The binder covers a largely helical surface of the Hsp70-Hsp90 organising protein from Dinophyceae, where aromatic and other nonpolar side chains lie among lysines, an arginine and several acidic residues.

Target sequence, possibly one domain of the protein: MEDPKAAEAKARGNAAFAEKDFATAIKHFTEAISHSTHHVFYSNRSACYASLGEYEKALEDGSECVKLKPDWPKGYARKGLAEFFLKRYDEAAETYKKGLELAPEDPSLKEGLQKVMDAKYDVSPAASSSDSAEDLFGKFDANSLTMAAARNPRVKEHLH

Starting binder, a 63-residue minibinder with two helices: MSKSTKKLRRLKRLAKKAAKAFKEAIRNDSSEEEVDDALDAAIDAILMLPMEEYEEKKRRKKQ

The two are predicted to dock like this:
């Protein structure tokens, strides 16, 4: 991050997010945006809005994240999740599929698309009863956390 | 206890672990990239919970 004020605001937003103070995190990520435009600020603010159940605002920020960095798969996870809770299932499916074109094995995108299809067609996942969602979630979160663990082995230890 | 209740409990445990790892990255003054990666993992885990909770409630209504 080249802008020191944006970096400071981002760090304060991260700290508030870590304490699950999503309203305060939104304030700080909004401050970061006022100093510099960066897709990470919109991704983080979208997640805060989604955590508060403010899905229209989460969609606005998720969409801006995708616009700013269309080759980053996580932006599609932010946008698609907001679309899912707004019950815009056709849009959500398209969004998750675009993210999967970039990262076909991303567990959040795969699980997100599955949830959309289940909701759109009112199909109960209990009928297919399986440990696959647990495996996929653990496997793909471990992939993201494996990158963090490669830089900080204590992260990997917390996953096991 | 049902399979879907066990699945949700496991997802909650994994989300708790991811959130803890993110807190550790901040506390250890990890690089900006490492903190961003840890936050993305925590977000993914945290936001999957309400999607799964919606499906569990729907499943209980059908039972």
């Amino acid at each position: 991050m080249e802008d020191p004020k944006a970096a400071e605001a981002k760090a304060r937003g991260n700290a508030a997010f870590a304490e699950k103070d999503f309203a305060t995190a939104i304030k700080h990520f909004t401050e970061a945006i006022s100093h510099s435009t960066h897709h990470v600020f919109y991704s983080n603010r979208s997640a805060c809005y989604a955590s508060l159940g403010e899905y229209e605002k989460a969609l606005e920020d998720g969409s801006e994240c995708v616009k700013l960095k269309p080759d980053w798969p996580k932006g599609y996870a932010r946008k698609g999740l907001a679309e899912f809770f707004l019950k815009r299932y056709d849009e959500a499916a398209e969004t998750y599929k675009k993210g999967l074109e970039l990262a076909p094995e991303d567990p959040s995108l795969k699980e997100g698309l599955q949830k959309v299809m289940d909701a759109k067609y009112d199909v109960s996942p209990a009928a297919s009863s399986s440990d696959s969602a647990e495996d996929l979630f653990g496997k793909f979160d471990a992939n993201s956390l494996t990158m963090a663990a490669a830089r900080n082995p204590r992260v990997k230890e917390h996953l096991h | 206890m049902s399979k879907s209740t066990k699945k949700l409990r496991r997802l909650k445990r994994l989300a708790k672990k991811a959130a803890k790892a993110f807190k550790e990255a901040i506390r250890n003054d990890s690089s900006e990239e490492e903190v961003d990666d840890a936050l993305d993992a925590a977000i993914d885990a945290i936001l999957m919970l309400p999607m799964e909770e919606y499906e569990e409630k729907k499943r209980r209504k059908k039972q």

All structures and binding outcomes here are model predictions, and experiments could disagree. Each candidate makes replacements in the current lead, initially the starting binder, and is compared with it.

Is binding better after S30P + E33D, or not?

Prediction: Not better, but far worse. Neither binder position touches the target consistently, before or after, so contacts do not explain the loss. Proline may constrain the loop between the helices, or aspartate may weaken the second helix. The starting binder remains the lead.

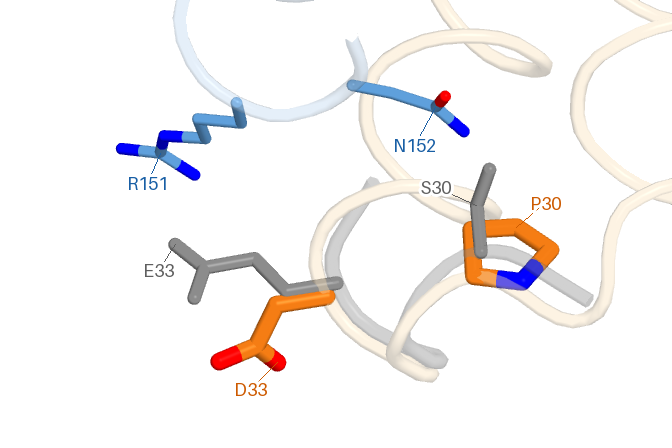
S30P and E33D are shown with target R151 and N152, with old side chains gray, new ones orange and target residues blue. The close-ups each come from a single predicted structure, whose polar contacts are dashed; the discussion ignores those that don't recur across predictions.

Suppose R10K + M51D + K58N were present. Would this become a poorer binder?

Prediction: Yes, a poorer one, and it is dropped. On the second helix, M51 rests against target L81, F84, F85 and K115, whereas D51 finds no lasting partner. N58 loses the salt bridge to target D122, and position 10 stays out of contact. The binder shifts, and its E52 loses a salt bridge to target K115. A charge facing a nonpolar patch is a plausible cause, though not isolated.

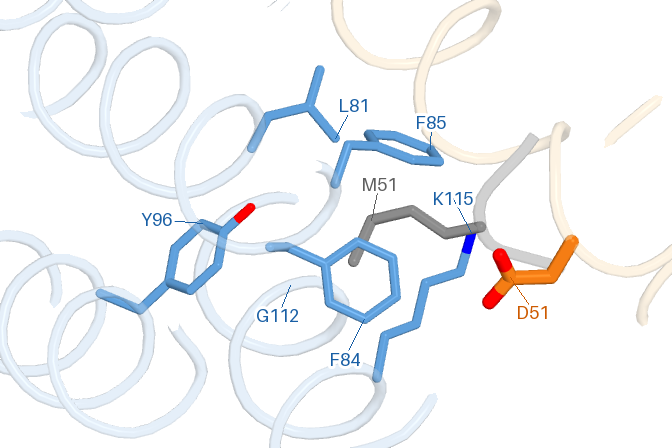
M51D is shown with target L81, F84, F85 and K115.

Gain, loss or no change from A19F + M51L?

Prediction: Gain. On the first helix, A19 has no regular contact, but the larger F19 reaches target F17, A18 and K20. L51 keeps methionine's partners and its nonpolar character. The surface buried by the new ring may explain the gain, although the replacements arrive together. This becomes the current lead.

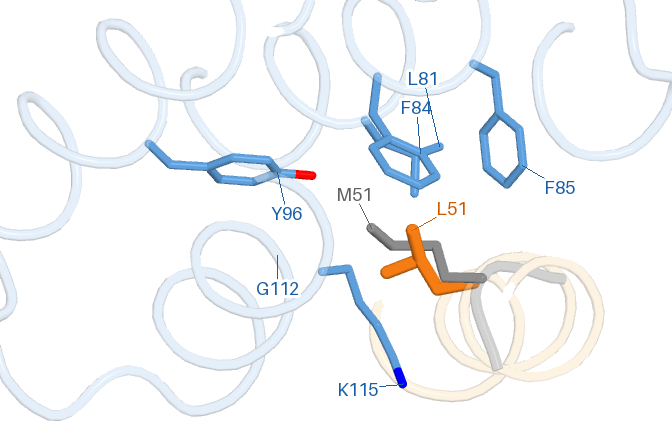
M51L is shown with target L81, F84, F85 and K115.

Could you say whether R13A + P50M + E52Q is favourable for binding?

Prediction: Yes, favourable. On the second helix, P50 touches only target F85, while M50 also reaches A50 and Y55. Q52 trades a salt bridge with target K115 for a hydrogen bond and no longer puts a negative charge near target E111. Position 13 stays out of contact. As the binder shifts, its L47 leaves target A47 and A50, and its Y54 loses a hydrogen bond to target Y89. Fuller packing and less repulsion may both help. All three replacements join the lead.

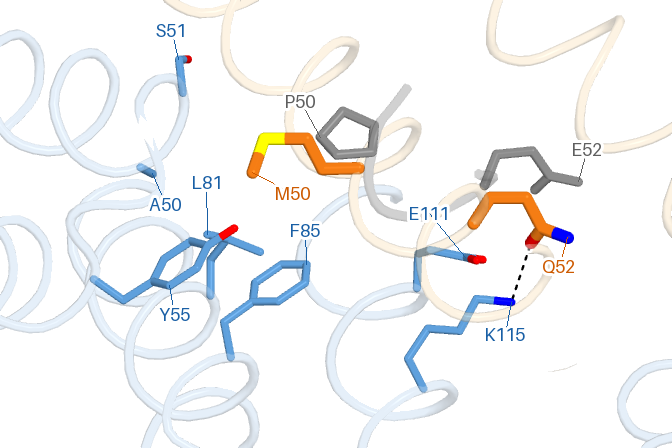
P50M and E52Q are shown with target A50, Y55, F85, E111 and K115.

Does K7R + K20R + K23R make this a better binder?

Prediction: No, it is about the same. These first-helix replacements all keep their positive charge. R7 gives up a salt bridge with target E111 but reaches A133 and the backbone of S130. R23 still touches target A18 but loses the bridge to E19, and position 20 has no partner. Gains and losses may cancel, and the lead stands.

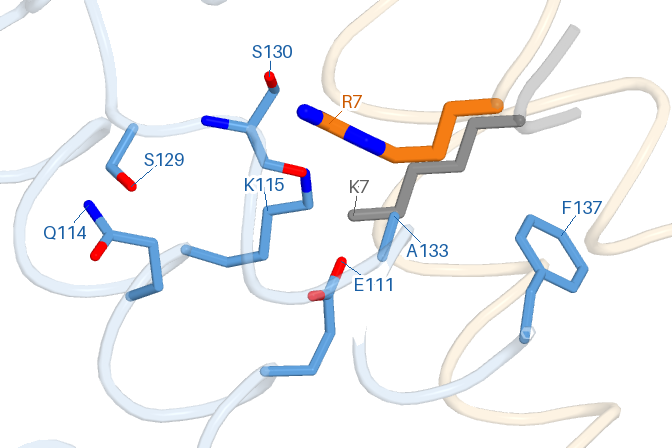
K7R is shown with target E111, K115, S130 and A133.

If E55T + K62R went in, would the complex be more or less stable?

Prediction: About equally stable. Binder E55 forms a salt bridge with target K115 but lies near the like-charged D118. The shorter, neutral T55 only grazes K115, so removing attraction and repulsion together may balance out. Near the binder's end, R62 keeps lysine's bridge to target D122. Neither replacement is kept.

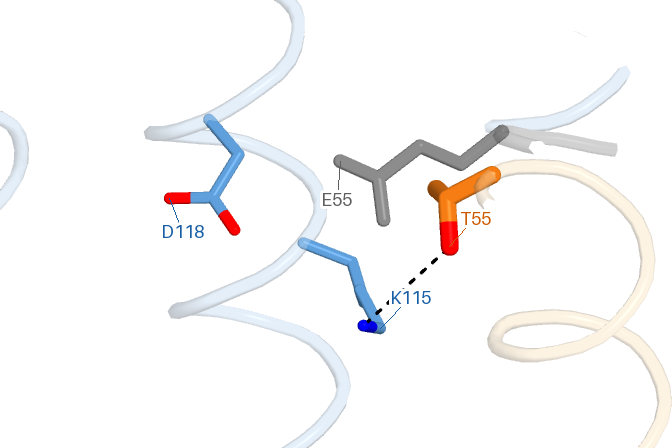
E55T is shown with target K115 and D118.

Is binding better after V35I + L47D, or not?

Prediction: Not better; essentially unchanged. Both sit on the second helix. I35, like valine, only brushes target N14. D47 retains leucine's contact with target L81 and adds a salt bridge to R78, which may offset the cost of placing a charge there. The lead is unchanged.

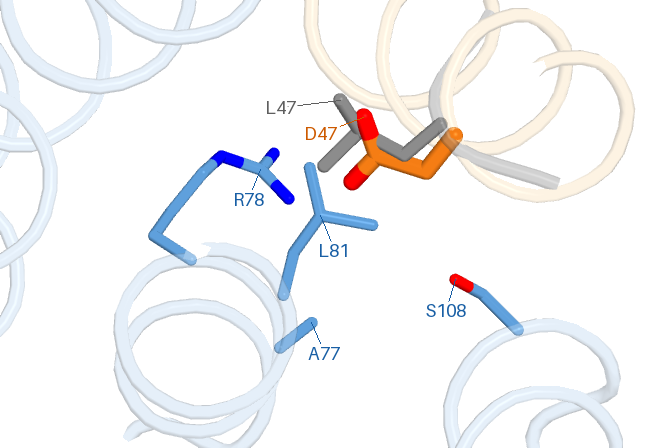
L47D is shown with target R78 and L81.

Suppose K23R + K62R were present. Would binding be poorer?

Prediction: No, about as good as before. R23 again keeps target A18 and loses the bridge to E19, while R62 still pairs with target D122. The E19 bridge thus seems to contribute little, perhaps because water competes for such charges. The lead keeps both lysines.

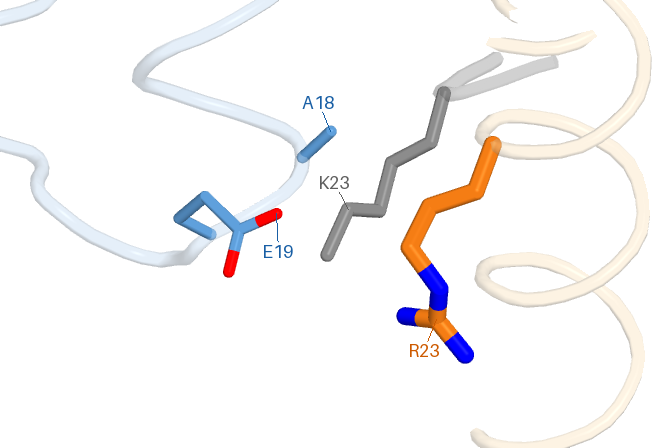
K23R is shown with target A18 and E19.

Gain, loss or no change from K3P + K7R + L47D?

Prediction: No appreciable change. At the start of the first helix, P3 loses lysine's contact with target S130. R7 this time preserves the bridge to target E111, still near the like-charged K115, and D47 again meets target R78 and L81. The S130 contact looks dispensable, and the lead stays.

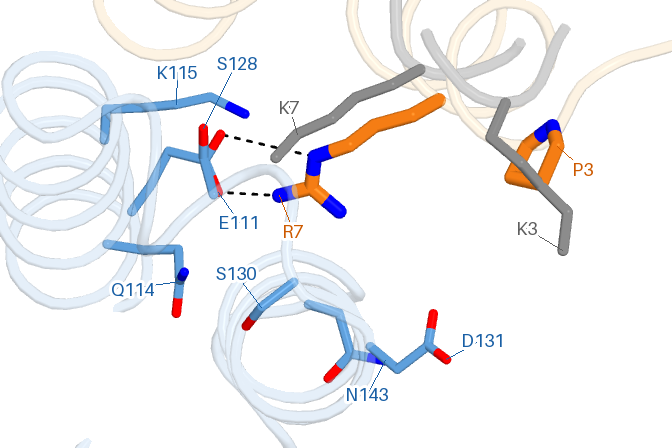
K7R and K3P are shown with target E111, K115 and S130.

Could you say whether K3I + L47Q + M48I is favourable for binding?

Prediction: Neutral, neither helpful nor harmful. I3 also loses target S130. Q47 touches target L81 as leucine does, suggesting that this position tolerates polar side chains even without a salt bridge. Next door, I48 keeps methionine's contacts with target S108 and E111 and adds P107. None is carried forward.

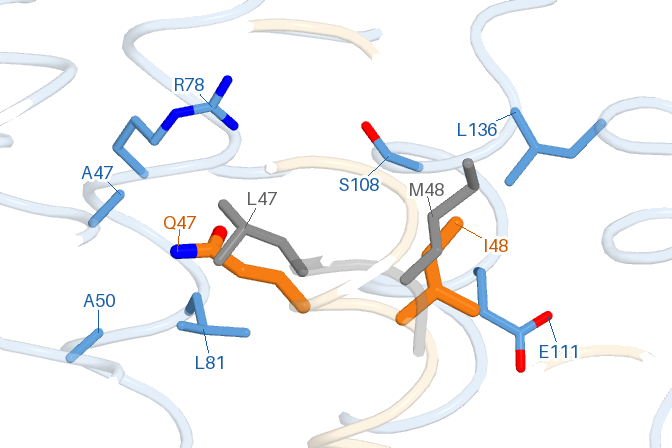
M48I and L47Q are shown with target L81, S108 and E111.

Does K3P + L47D make this a better binder?

Prediction: No, it is much the same. The contact of binder K3 with target S130 disappears, and D47 pairs with target R78 beside L81. The earlier neutral result for this pair therefore does not seem to depend on R7. The lead stands.

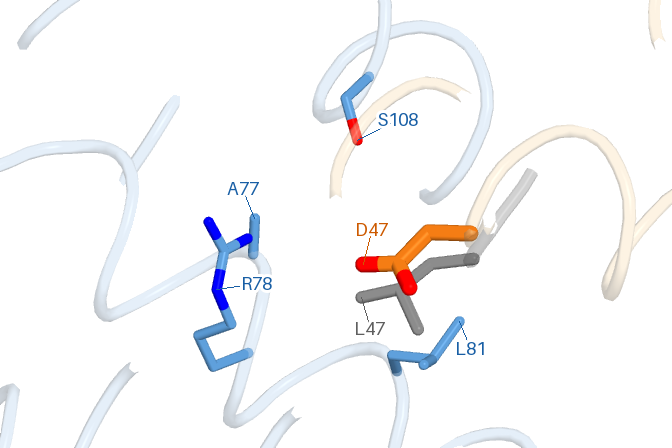
L47D is shown with target R78 and L81.

If L51M + Y54D went in, would the complex be more or less stable?

Prediction: About equally stable. M51 keeps leucine's partners and adds target G112. One helical turn along, Y54 lies against target F84 and F85, while the smaller D54 touches only F85. Either nonpolar residue appears to serve at 51, and the ring at 54 may matter less. The lead is retained.

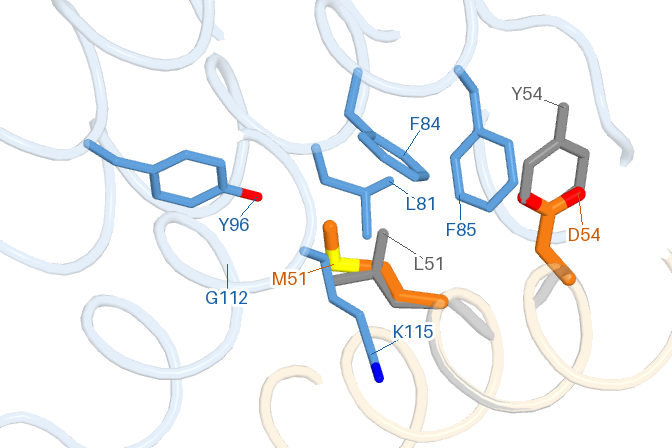
L51M and Y54D are shown with target L81, F84, F85 and G112, the old binder overlaid on the new pose.

Is binding better after K7Y + E55K, or not?

Prediction: Not better; about the same. Y7 lies against target E111 and hydrogen-bonds to it, replacing lysine's salt bridge and removing a positive charge near target K115. K55 still touches K115 but now bridges to target D118. With both charges on offer nearby, position 55 seems able to pair either way. Neither replacement is adopted.

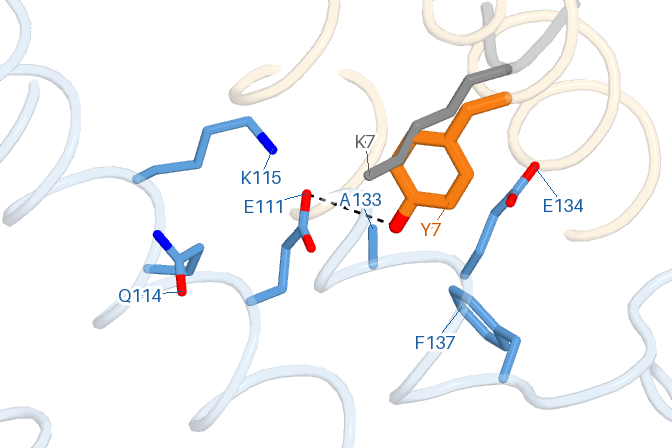
K7Y is shown with target E111 and K115.

Suppose K3P + A41D + M48L were present. Would binding be poorer?

Prediction: No, about as good as before. P3 again loses target S130, and position 41 on the second helix has no partner either way. L48 keeps target S108 and E111 and also reaches L145, suggesting that similarly sized nonpolar residues are interchangeable here. The lead stays.

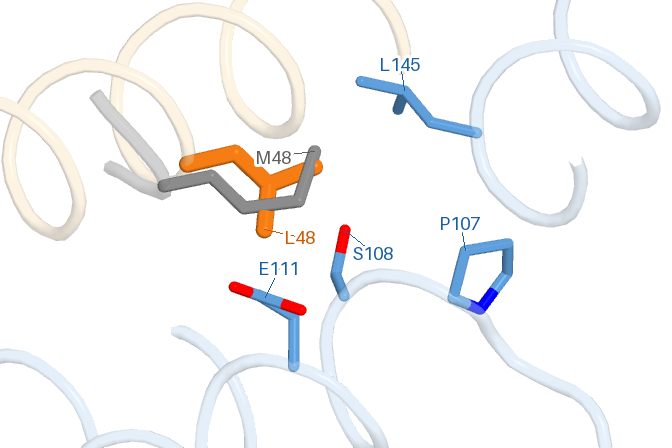
M48L is shown with target S108, E111 and L145.

Gain, loss or no change from F19N + F22M + L39D?

Prediction: A large loss, so the lead stands. Binder F19, F22 and L39 all touch target F17, and none of their replacements does. N19 also loses target K20 but hydrogen-bonds to the A18 backbone, M22 keeps target N14 and A18, and D39 hydrogen-bonds to N14. The binder shifts, and its E32 loses target M1 and K10. The new hydrogen bonds probably cannot repay dismantling the nonpolar cluster, though no single replacement can be blamed.

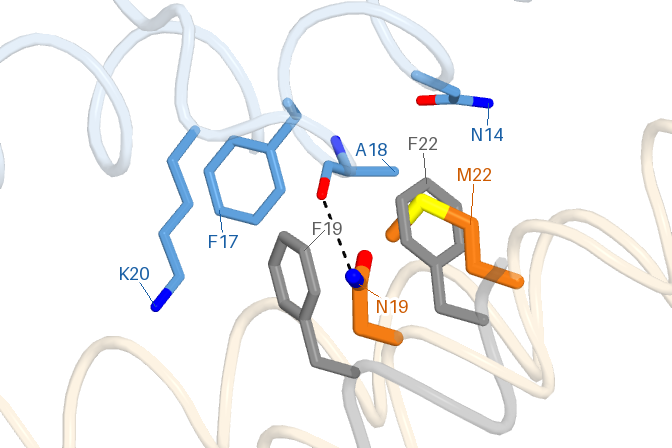
F19N and F22M are shown with target N14, F17, A18 and K20.

Could you say whether F22Y + E32I + D44M is favourable for binding?

Prediction: No, strongly unfavourable. Y22 keeps phenylalanine's partners and adds a hydrogen bond to the target N14 backbone. On the second helix, I32 loses the salt bridge to target K10 and the contacts with M1. M44 gives up bridges to target K74 and R78, instead touching P107 and F140 alongside S108. The binder shifts, and its D40 leaves target W72. Losing the acidic partners of these basic residues is a likely cause, but the three effects are not separated. The candidate is dropped.

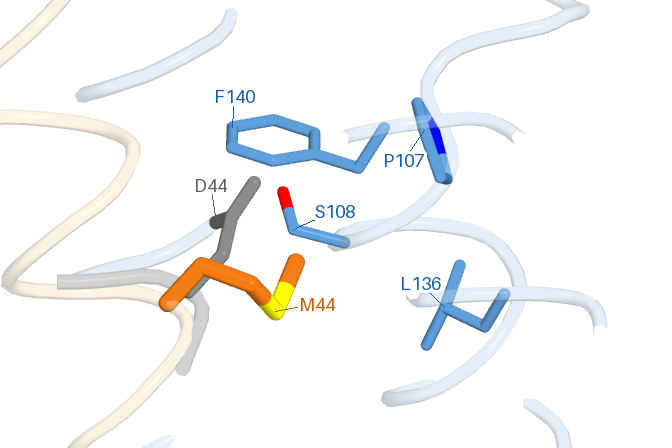
D44M is shown with target P107, S108 and F140, the old binder overlaid on the new pose.

The best design carries R13A + A19F + P50M + M51L + E52Q and is predicted to bind far better than the start, with a confidently modelled interface.

Its sequence: MSKSTKKLRRLKALAKKAFKAFKEAIRNDSSEEEVDDALDAAIDAILMLMLQEYEEKKRRKKQ

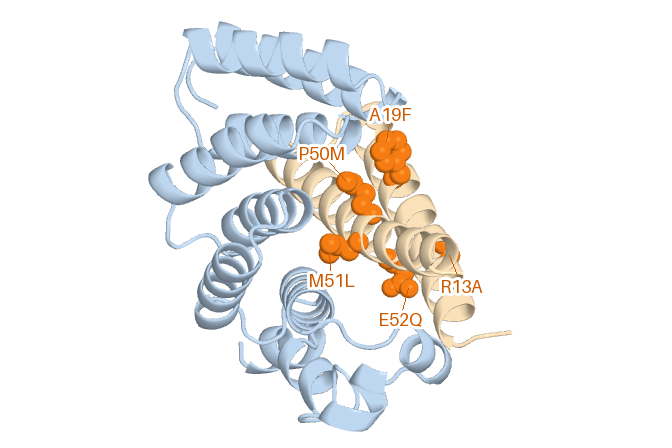
The final complex shows the target in pale blue, the binder in pale orange and side chains differing from the start as orange spheres.

For this target, the predictions favour covering two nonpolar patches. Binder F19, F22, L39, I43 and I46 gather around target F17, while methionine at 50 and leucine or methionine at 51 cover the patch around target L81, F84 and F85. They also favour keeping binder E32 and D36 opposite target K10, D40 opposite R78, and D44 opposite K74 and R78. Neutral Q52 appears to suit the mixed charges of target E111 and K115.

Binder positions 3, 7, 47, 54, 55 and 62 tolerate the alternatives tried, and 48 accepts methionine, isoleucine or leucine. The predictions argue against stripping nonpolar side chains from around target F17, placing aspartate at binder position 51, removing the acids at 32 and 44, or combining S30P with E33D. Each of these warnings rests on replacements made in groups.